Biochemist: A strand tyrosine, flanked by other aromatic residues, marks this site on Ts30, a putative sodium channel toxin from the scorpion Tityus serrulatus. The binder is an antibody Fv.

The toxin sequence: GAVRDGYPILSDGCKYTCKPLGENQNCSRICKEKAGSWYGYCYMWACYCTDVSKKAVLFGDSGTPECHVWIK

The starting antibody: VH: EVQLVQSGAEVKKPGSSVKVSCKASGGTLSNYEVSWVRQAPGQGLEWMGGIFPLFGYANYAQKFQGRVTITADESTSTAYMELSSLRSEDTAVYYCARTDEDLSPLVLASWGQGTLVTVSS VL: NFMLTQPHSVSESPGKTVTISCTRSSGKIGYPFVYWYQQRPGSAPTTVIYRGVNRPSGVPDRFSGSIDSSSNSASLTISGLKTEDEADYYCQSVDLSIFHYVFGGGTKLTVL

How do they meet?

Structural biologist: Every structure and binding change here is a computational prediction, not a measurement. Numbering runs sequentially along each chain; antibody residues are called heavy or light, and the rest are the toxin's. Your tyrosine, Y43, lies against heavy F52 in CDR-H2 and heavy E101, heavy P105 and heavy L106 in CDR-H3. CDR-H2 also covers M44 and W45, while the light chain reaches D5, Y39 and the loop from L21 to E23.

Biochemist: With that as the baseline, does binding rise after heavy F55->Y / heavy Y57->I / light L96->W?

Structural biologist: No, it is predicted to fall. In the baseline, heavy F55 and heavy Y57 of CDR-H2 share W45, and light L96 of CDR-L3 rests on G22, E23 and Y41. Tryptophan may crowd that loop, but the variant has no reliable placement to show it.

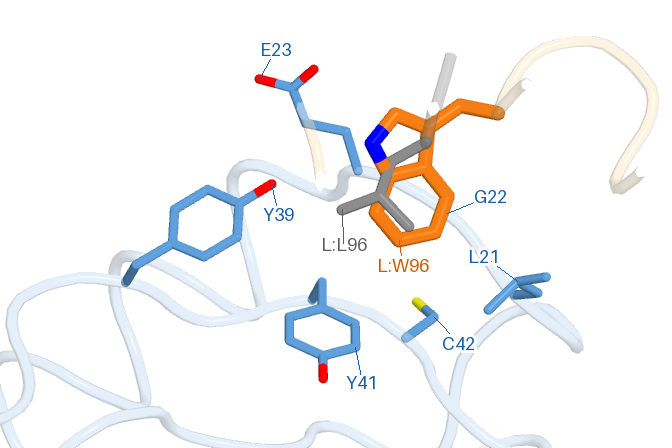
Light L96->W near toxin G22, E23 and Y41, with the old side chain gray, the new one orange and toxin residues blue. Here and below, any dashes link polar atoms that lie close in one sampled model; some don't hold up in repeat predictions, and the text doesn't count them.

Biochemist: How does heavy F55->Y / light Y31->S change affinity?

Structural biologist: It probably lowers it, the prediction says. Light Y31 in CDR-L1 lies against Y39 and shares a backbone hydrogen bond with it. Serine would offer that ring little surface, though the new contacts are uncertain and either substitution could be responsible.

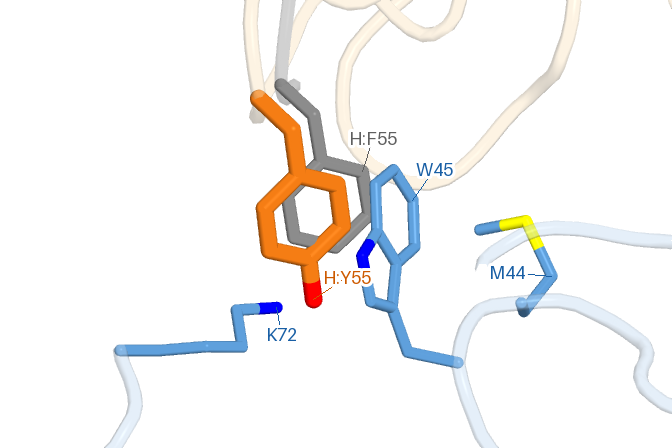
Heavy F55->Y beside toxin M44, W45 and K72.

Biochemist: Is heavy F52->W / heavy L106->F deleterious to binding?

Structural biologist: Yes, severely so in the model. Heavy F52 fits against L21, Y43 and M44, and heavy L106 against Y41 and Y43. Enlarging both plausibly overfills the space around Y43, although no dependable complex emerges.

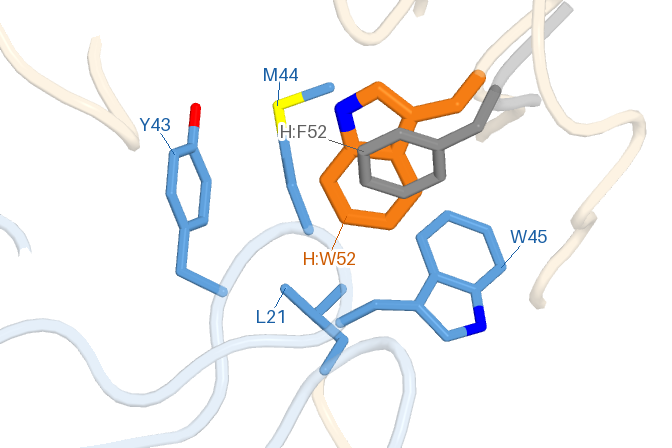
Heavy F52->W among toxin L21, Y43, M44 and W45.

Biochemist: Does binding rise after heavy F55->W / heavy Y57->F / heavy E101->V?

Structural biologist: No, predicted binding stays about flat, and the baseline stands. Heavy W55 reaches beyond W45 to M44 and K72, heavy F57 trades P20 and W45 for L21, and heavy V101 gives up glutamate's packing and hydrogen bond with Y43. That tyrosine gains a backbone hydrogen bond with heavy P105 and contact with light F99, which leaves G22. Gains and losses may cancel.

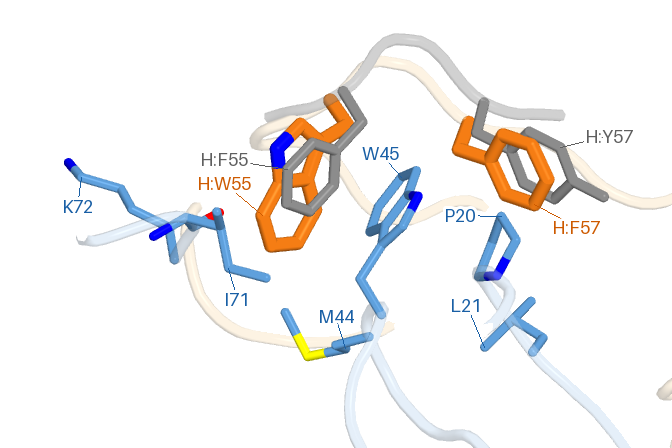
Heavy F55->W / heavy Y57->F with toxin P20, L21, M44, W45 and K72.

Biochemist: What does heavy Y57->W / light Y31->Q do to affinity?

Structural biologist: It is expected to lower it. One tyrosine, on P20 and W45, becomes bulkier; the other, on Y39, becomes a flexible amide. Either could spoil the packing, but the variant's position is too uncertain to say which.

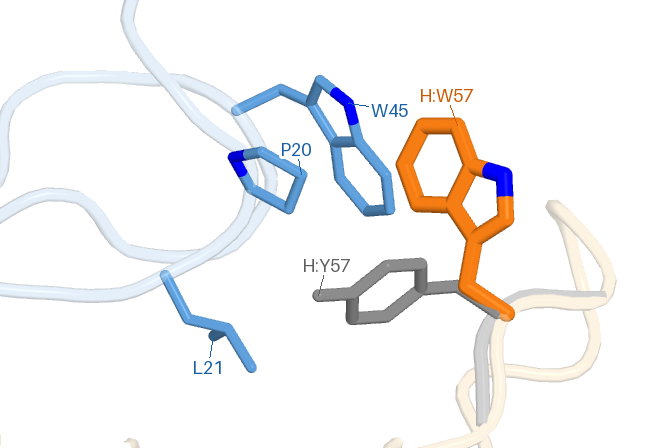
Heavy Y57->W, overlaid on the baseline pose, near toxin P20, L21 and W45.

Biochemist: Is heavy P105->S / light Y31->L / light F99->H deleterious?

Structural biologist: Yes, the computed loss is large. Heavy P105 nestles against Y43 and Y48, and light F99 in CDR-L3 covers L21 and G22. More polar replacements may suit those surfaces poorly, while leucine changes what faces Y39. Without a trustworthy structure, that remains inference.

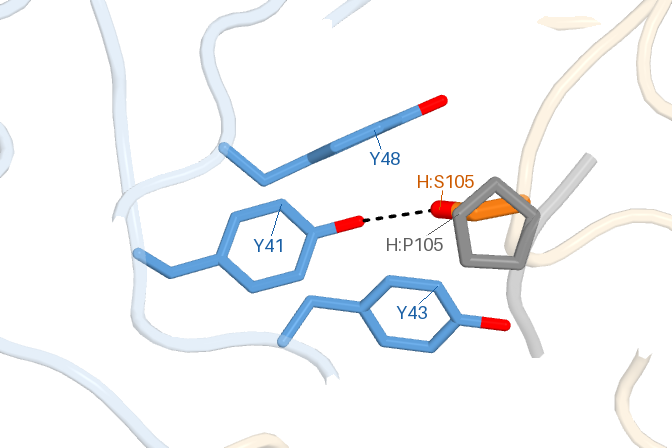
Heavy P105->S beside toxin Y41, Y43 and Y48.

Biochemist: Tell me whether binding rises after heavy F55->P / light R51->G.

Structural biologist: No, it stays roughly level in the model, so neither is kept. Proline still contacts W45. Glycine removes the CDR-L2 salt bridge to D5 and only grazes V3, and light F99 leaves G22. Y43 swaps its hydrogen bond with heavy E101 for one with heavy E33 and a backbone one with heavy P105, which may compensate.

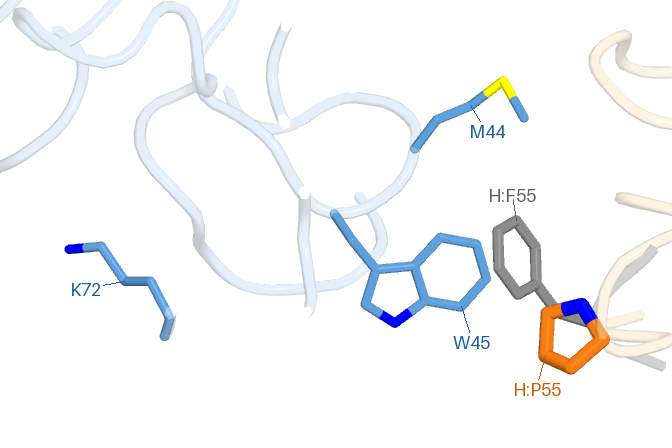
Heavy F55->P next to toxin M44, W45 and K72.

Biochemist: How does heavy F52->W / heavy L106->I / light F99->M change affinity?

Structural biologist: It probably lowers it sharply, going by the prediction. The original residues together cover L21, G22, Y41, Y43 and M44, and their replacements cannot be placed reliably. Heavy F52->W now features in two large losses, suggesting limited room, but heavy L106 changes both times too.

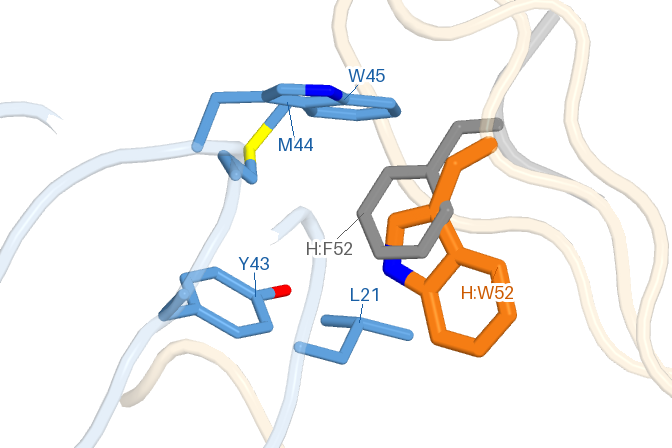
Heavy F52->W, superimposed on the baseline pose, with toxin L21, Y43, M44 and W45.

Biochemist: Does heavy S30->R / light Y31->S harm binding?

Structural biologist: Yes, it is predicted to. Heavy S30 in CDR-H1 has no lasting contact with the toxin, so losing the light Y31 ring against Y39 seems the likelier cause, though the new arrangement is unresolved. The starting antibody is still the baseline.

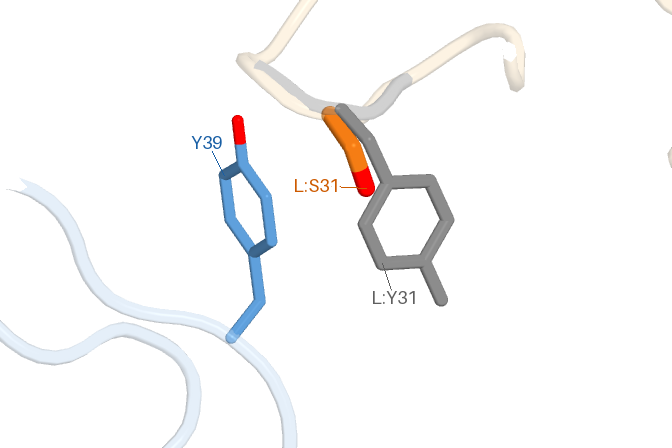
Light Y31->S, overlaid on the baseline pose, beside toxin Y39.

Biochemist: Does binding rise after heavy F55->W / heavy T99->N / light Y31->I?

Structural biologist: Yes, predicted binding rises greatly, and this becomes the baseline. In CDR-H3, heavy T99 only brushes Y43, whereas the asparagine hydrogen-bonds to it. So does heavy E33 in CDR-H1, while heavy E101 lets go. Heavy W55 adds M44 to W45, and light I31 stays against Y39 without the backbone hydrogen bond. Heavy Y57 picks up L21, and light F99 moves from G22 to Y43. Better polar partners for the tyrosine's hydroxyl could explain the gain, but this step isolates no single substitution.

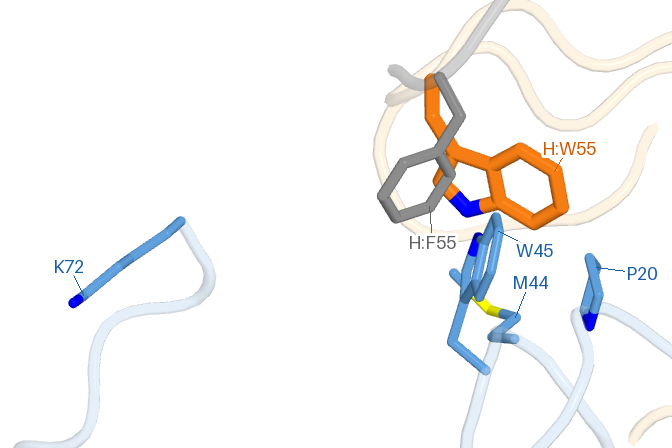
Heavy F55->W with toxin P20, M44, W45 and K72.

Biochemist: How does heavy Y57->W / light I31->E affect affinity?

Structural biologist: The model suggests it drops. Heavy W57 contacts L21 as the tyrosine does, light E31 touches W38 as well as Y39, and light R51 gains packing against D5. Those contacts don't explain a loss; perhaps a carboxylate is costly to desolvate against two aromatic rings.

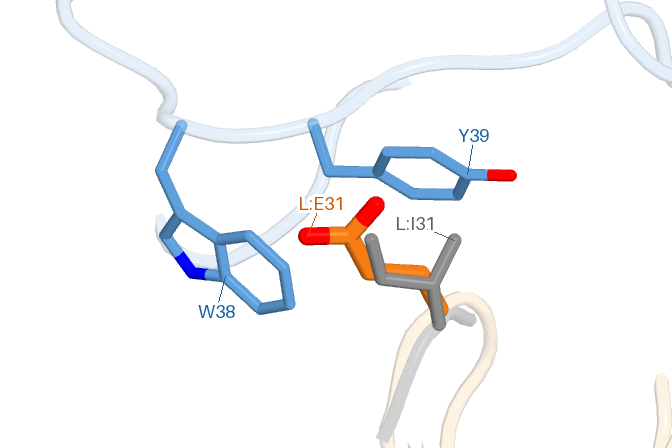
Light I31->E beside toxin W38 and Y39.

Biochemist: Is heavy W55->Y / light F33->S deleterious?

Structural biologist: No, it is computed to be advantageous, and both substitutions join the baseline. Tyrosine keeps tryptophan's contacts with M44 and W45. In CDR-L1, light F33 lies against W38, T50 and D51, while serine makes no persistent contact. Light P32 gains Y41, and light L96 loses E23. The contacts offer no clear reason, although removing the ring may let the loop settle.

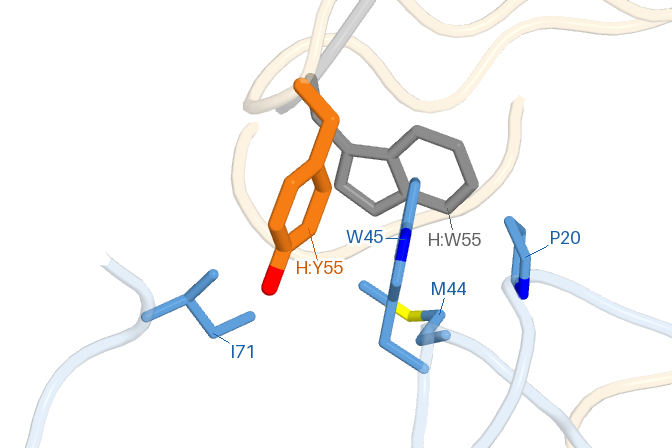
Heavy W55->Y near toxin P20, M44, W45 and I71.

Biochemist: Tell me whether binding rises after light I31->S / light V53->T.

Structural biologist: No, modelled binding falls, so the baseline holds. Light I31 presses against W38 and Y39, which serine merely skims. Light P32 loses Y41 as light L96 regains E23. Light position 53 in CDR-L2 has no stable contact either way, so lost hydrophobic packing at light 31 is the likelier explanation.

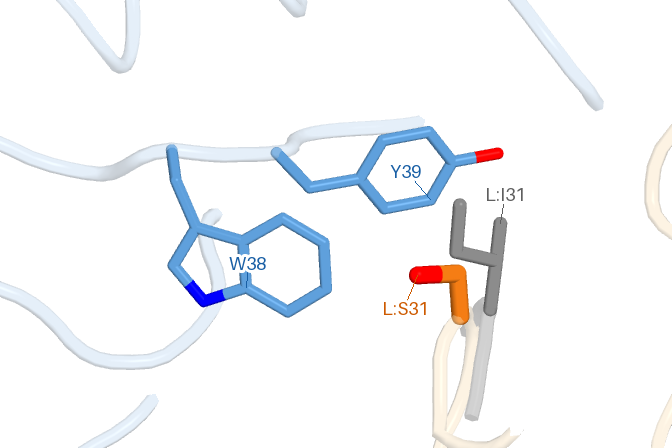
Light I31->S next to toxin W38 and Y39.

Biochemist: How does heavy S30->R / light G30->I change affinity?

Structural biologist: It probably raises it, by the prediction, and both are carried forward. Light G30 in CDR-L1 hardly reaches W38, whereas isoleucine lays a branched hydrocarbon against the indole. Light L96 regains E23, and light P32 leaves Y41. Neither residue at heavy 30 holds a contact, which points toward the isoleucine without excluding an effect of arginine's charge.

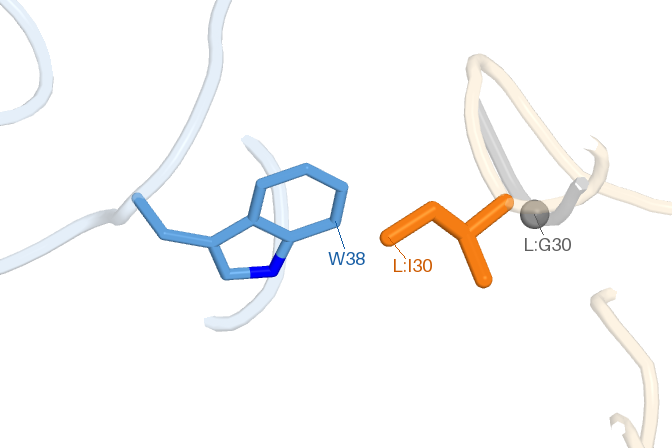
Light G30->I beside toxin W38.

Biochemist: Is heavy Y55->W / heavy E101->W / light F99->L deleterious?

Structural biologist: Yes, the predicted loss is large. Heavy W55 adds K72 to M44 and W45, and heavy W101 lies against Y7, Y43, M44 and Y48, which glutamate only grazes. But light L99 keeps L21 and loses Y43, heavy Y57 loses W45, and light L96 loses both its packing and its backbone-to-backbone hydrogen bond with E23. The added bulk may shift the toxin away from established contacts.

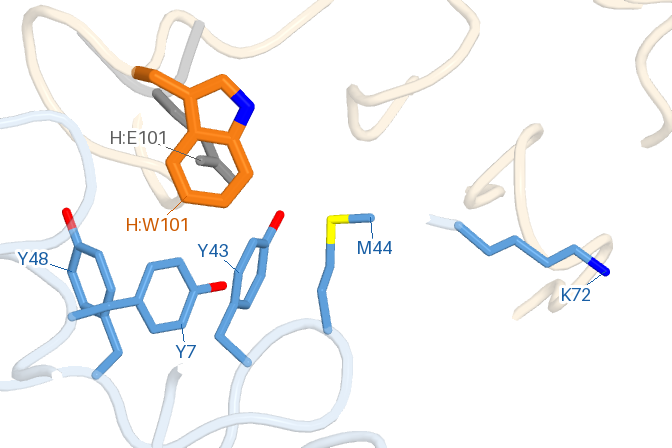
Heavy E101->W among toxin Y7, Y43, M44 and Y48.

Biochemist: Which design comes out best overall?

Structural biologist: The one carrying heavy S30->R / heavy F55->Y / heavy T99->N / light G30->I / light Y31->I / light F33->S. It is predicted to bind far better than the start, with a confidently modelled interface.

Its sequence: VH: EVQLVQSGAEVKKPGSSVKVSCKASGGTLRNYEVSWVRQAPGQGLEWMGGIFPLYGYANYAQKFQGRVTITADESTSTAYMELSSLRSEDTAVYYCARNDEDLSPLVLASWGQGTLVTVSS VL: NFMLTQPHSVSESPGKTVTISCTRSSGKIIIPSVYWYQQRPGSAPTTVIYRGVNRPSGVPDRFSGSIDSSSNSASLTISGLKTEDEADYYCQSVDLSIFHYVFGGGTKLTVL

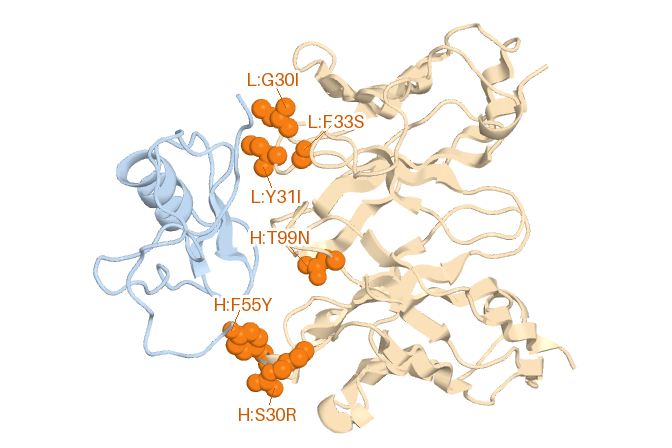
The whole final complex, with the toxin pale blue, the antibody pale orange and side chains that differ from the start as orange spheres.

Biochemist: So what does this toxin want from a binder?

Structural biologist: The predictions favor enclosing Y43 with the hydrophobic side chains of heavy F52, heavy P105, heavy L106 and light F99, while heavy E33 and heavy N99 supply hydrogen bonds. Around that core, they favor tyrosines at heavy 55 and heavy 57 over P20, L21, M44 and W45, and leucine at light 96 against the E23 loop. W38 and Y39 appear to suit branched hydrophobic residues at light 30 and light 31, with light 33 able to stay small. Light R51 pairs with D5, though that salt bridge may be dispensable.

They disfavor combinations that put serine, glutamine or glutamate at light 31, put tryptophan at heavy 52, heavy 57, heavy 101 or light 96, or replace heavy P105, heavy L106 or light F99. Those substitutions never occur alone, so each warning is provisional, but extra contact from a bigger side chain seems a poor trade when the surrounding fit is lost.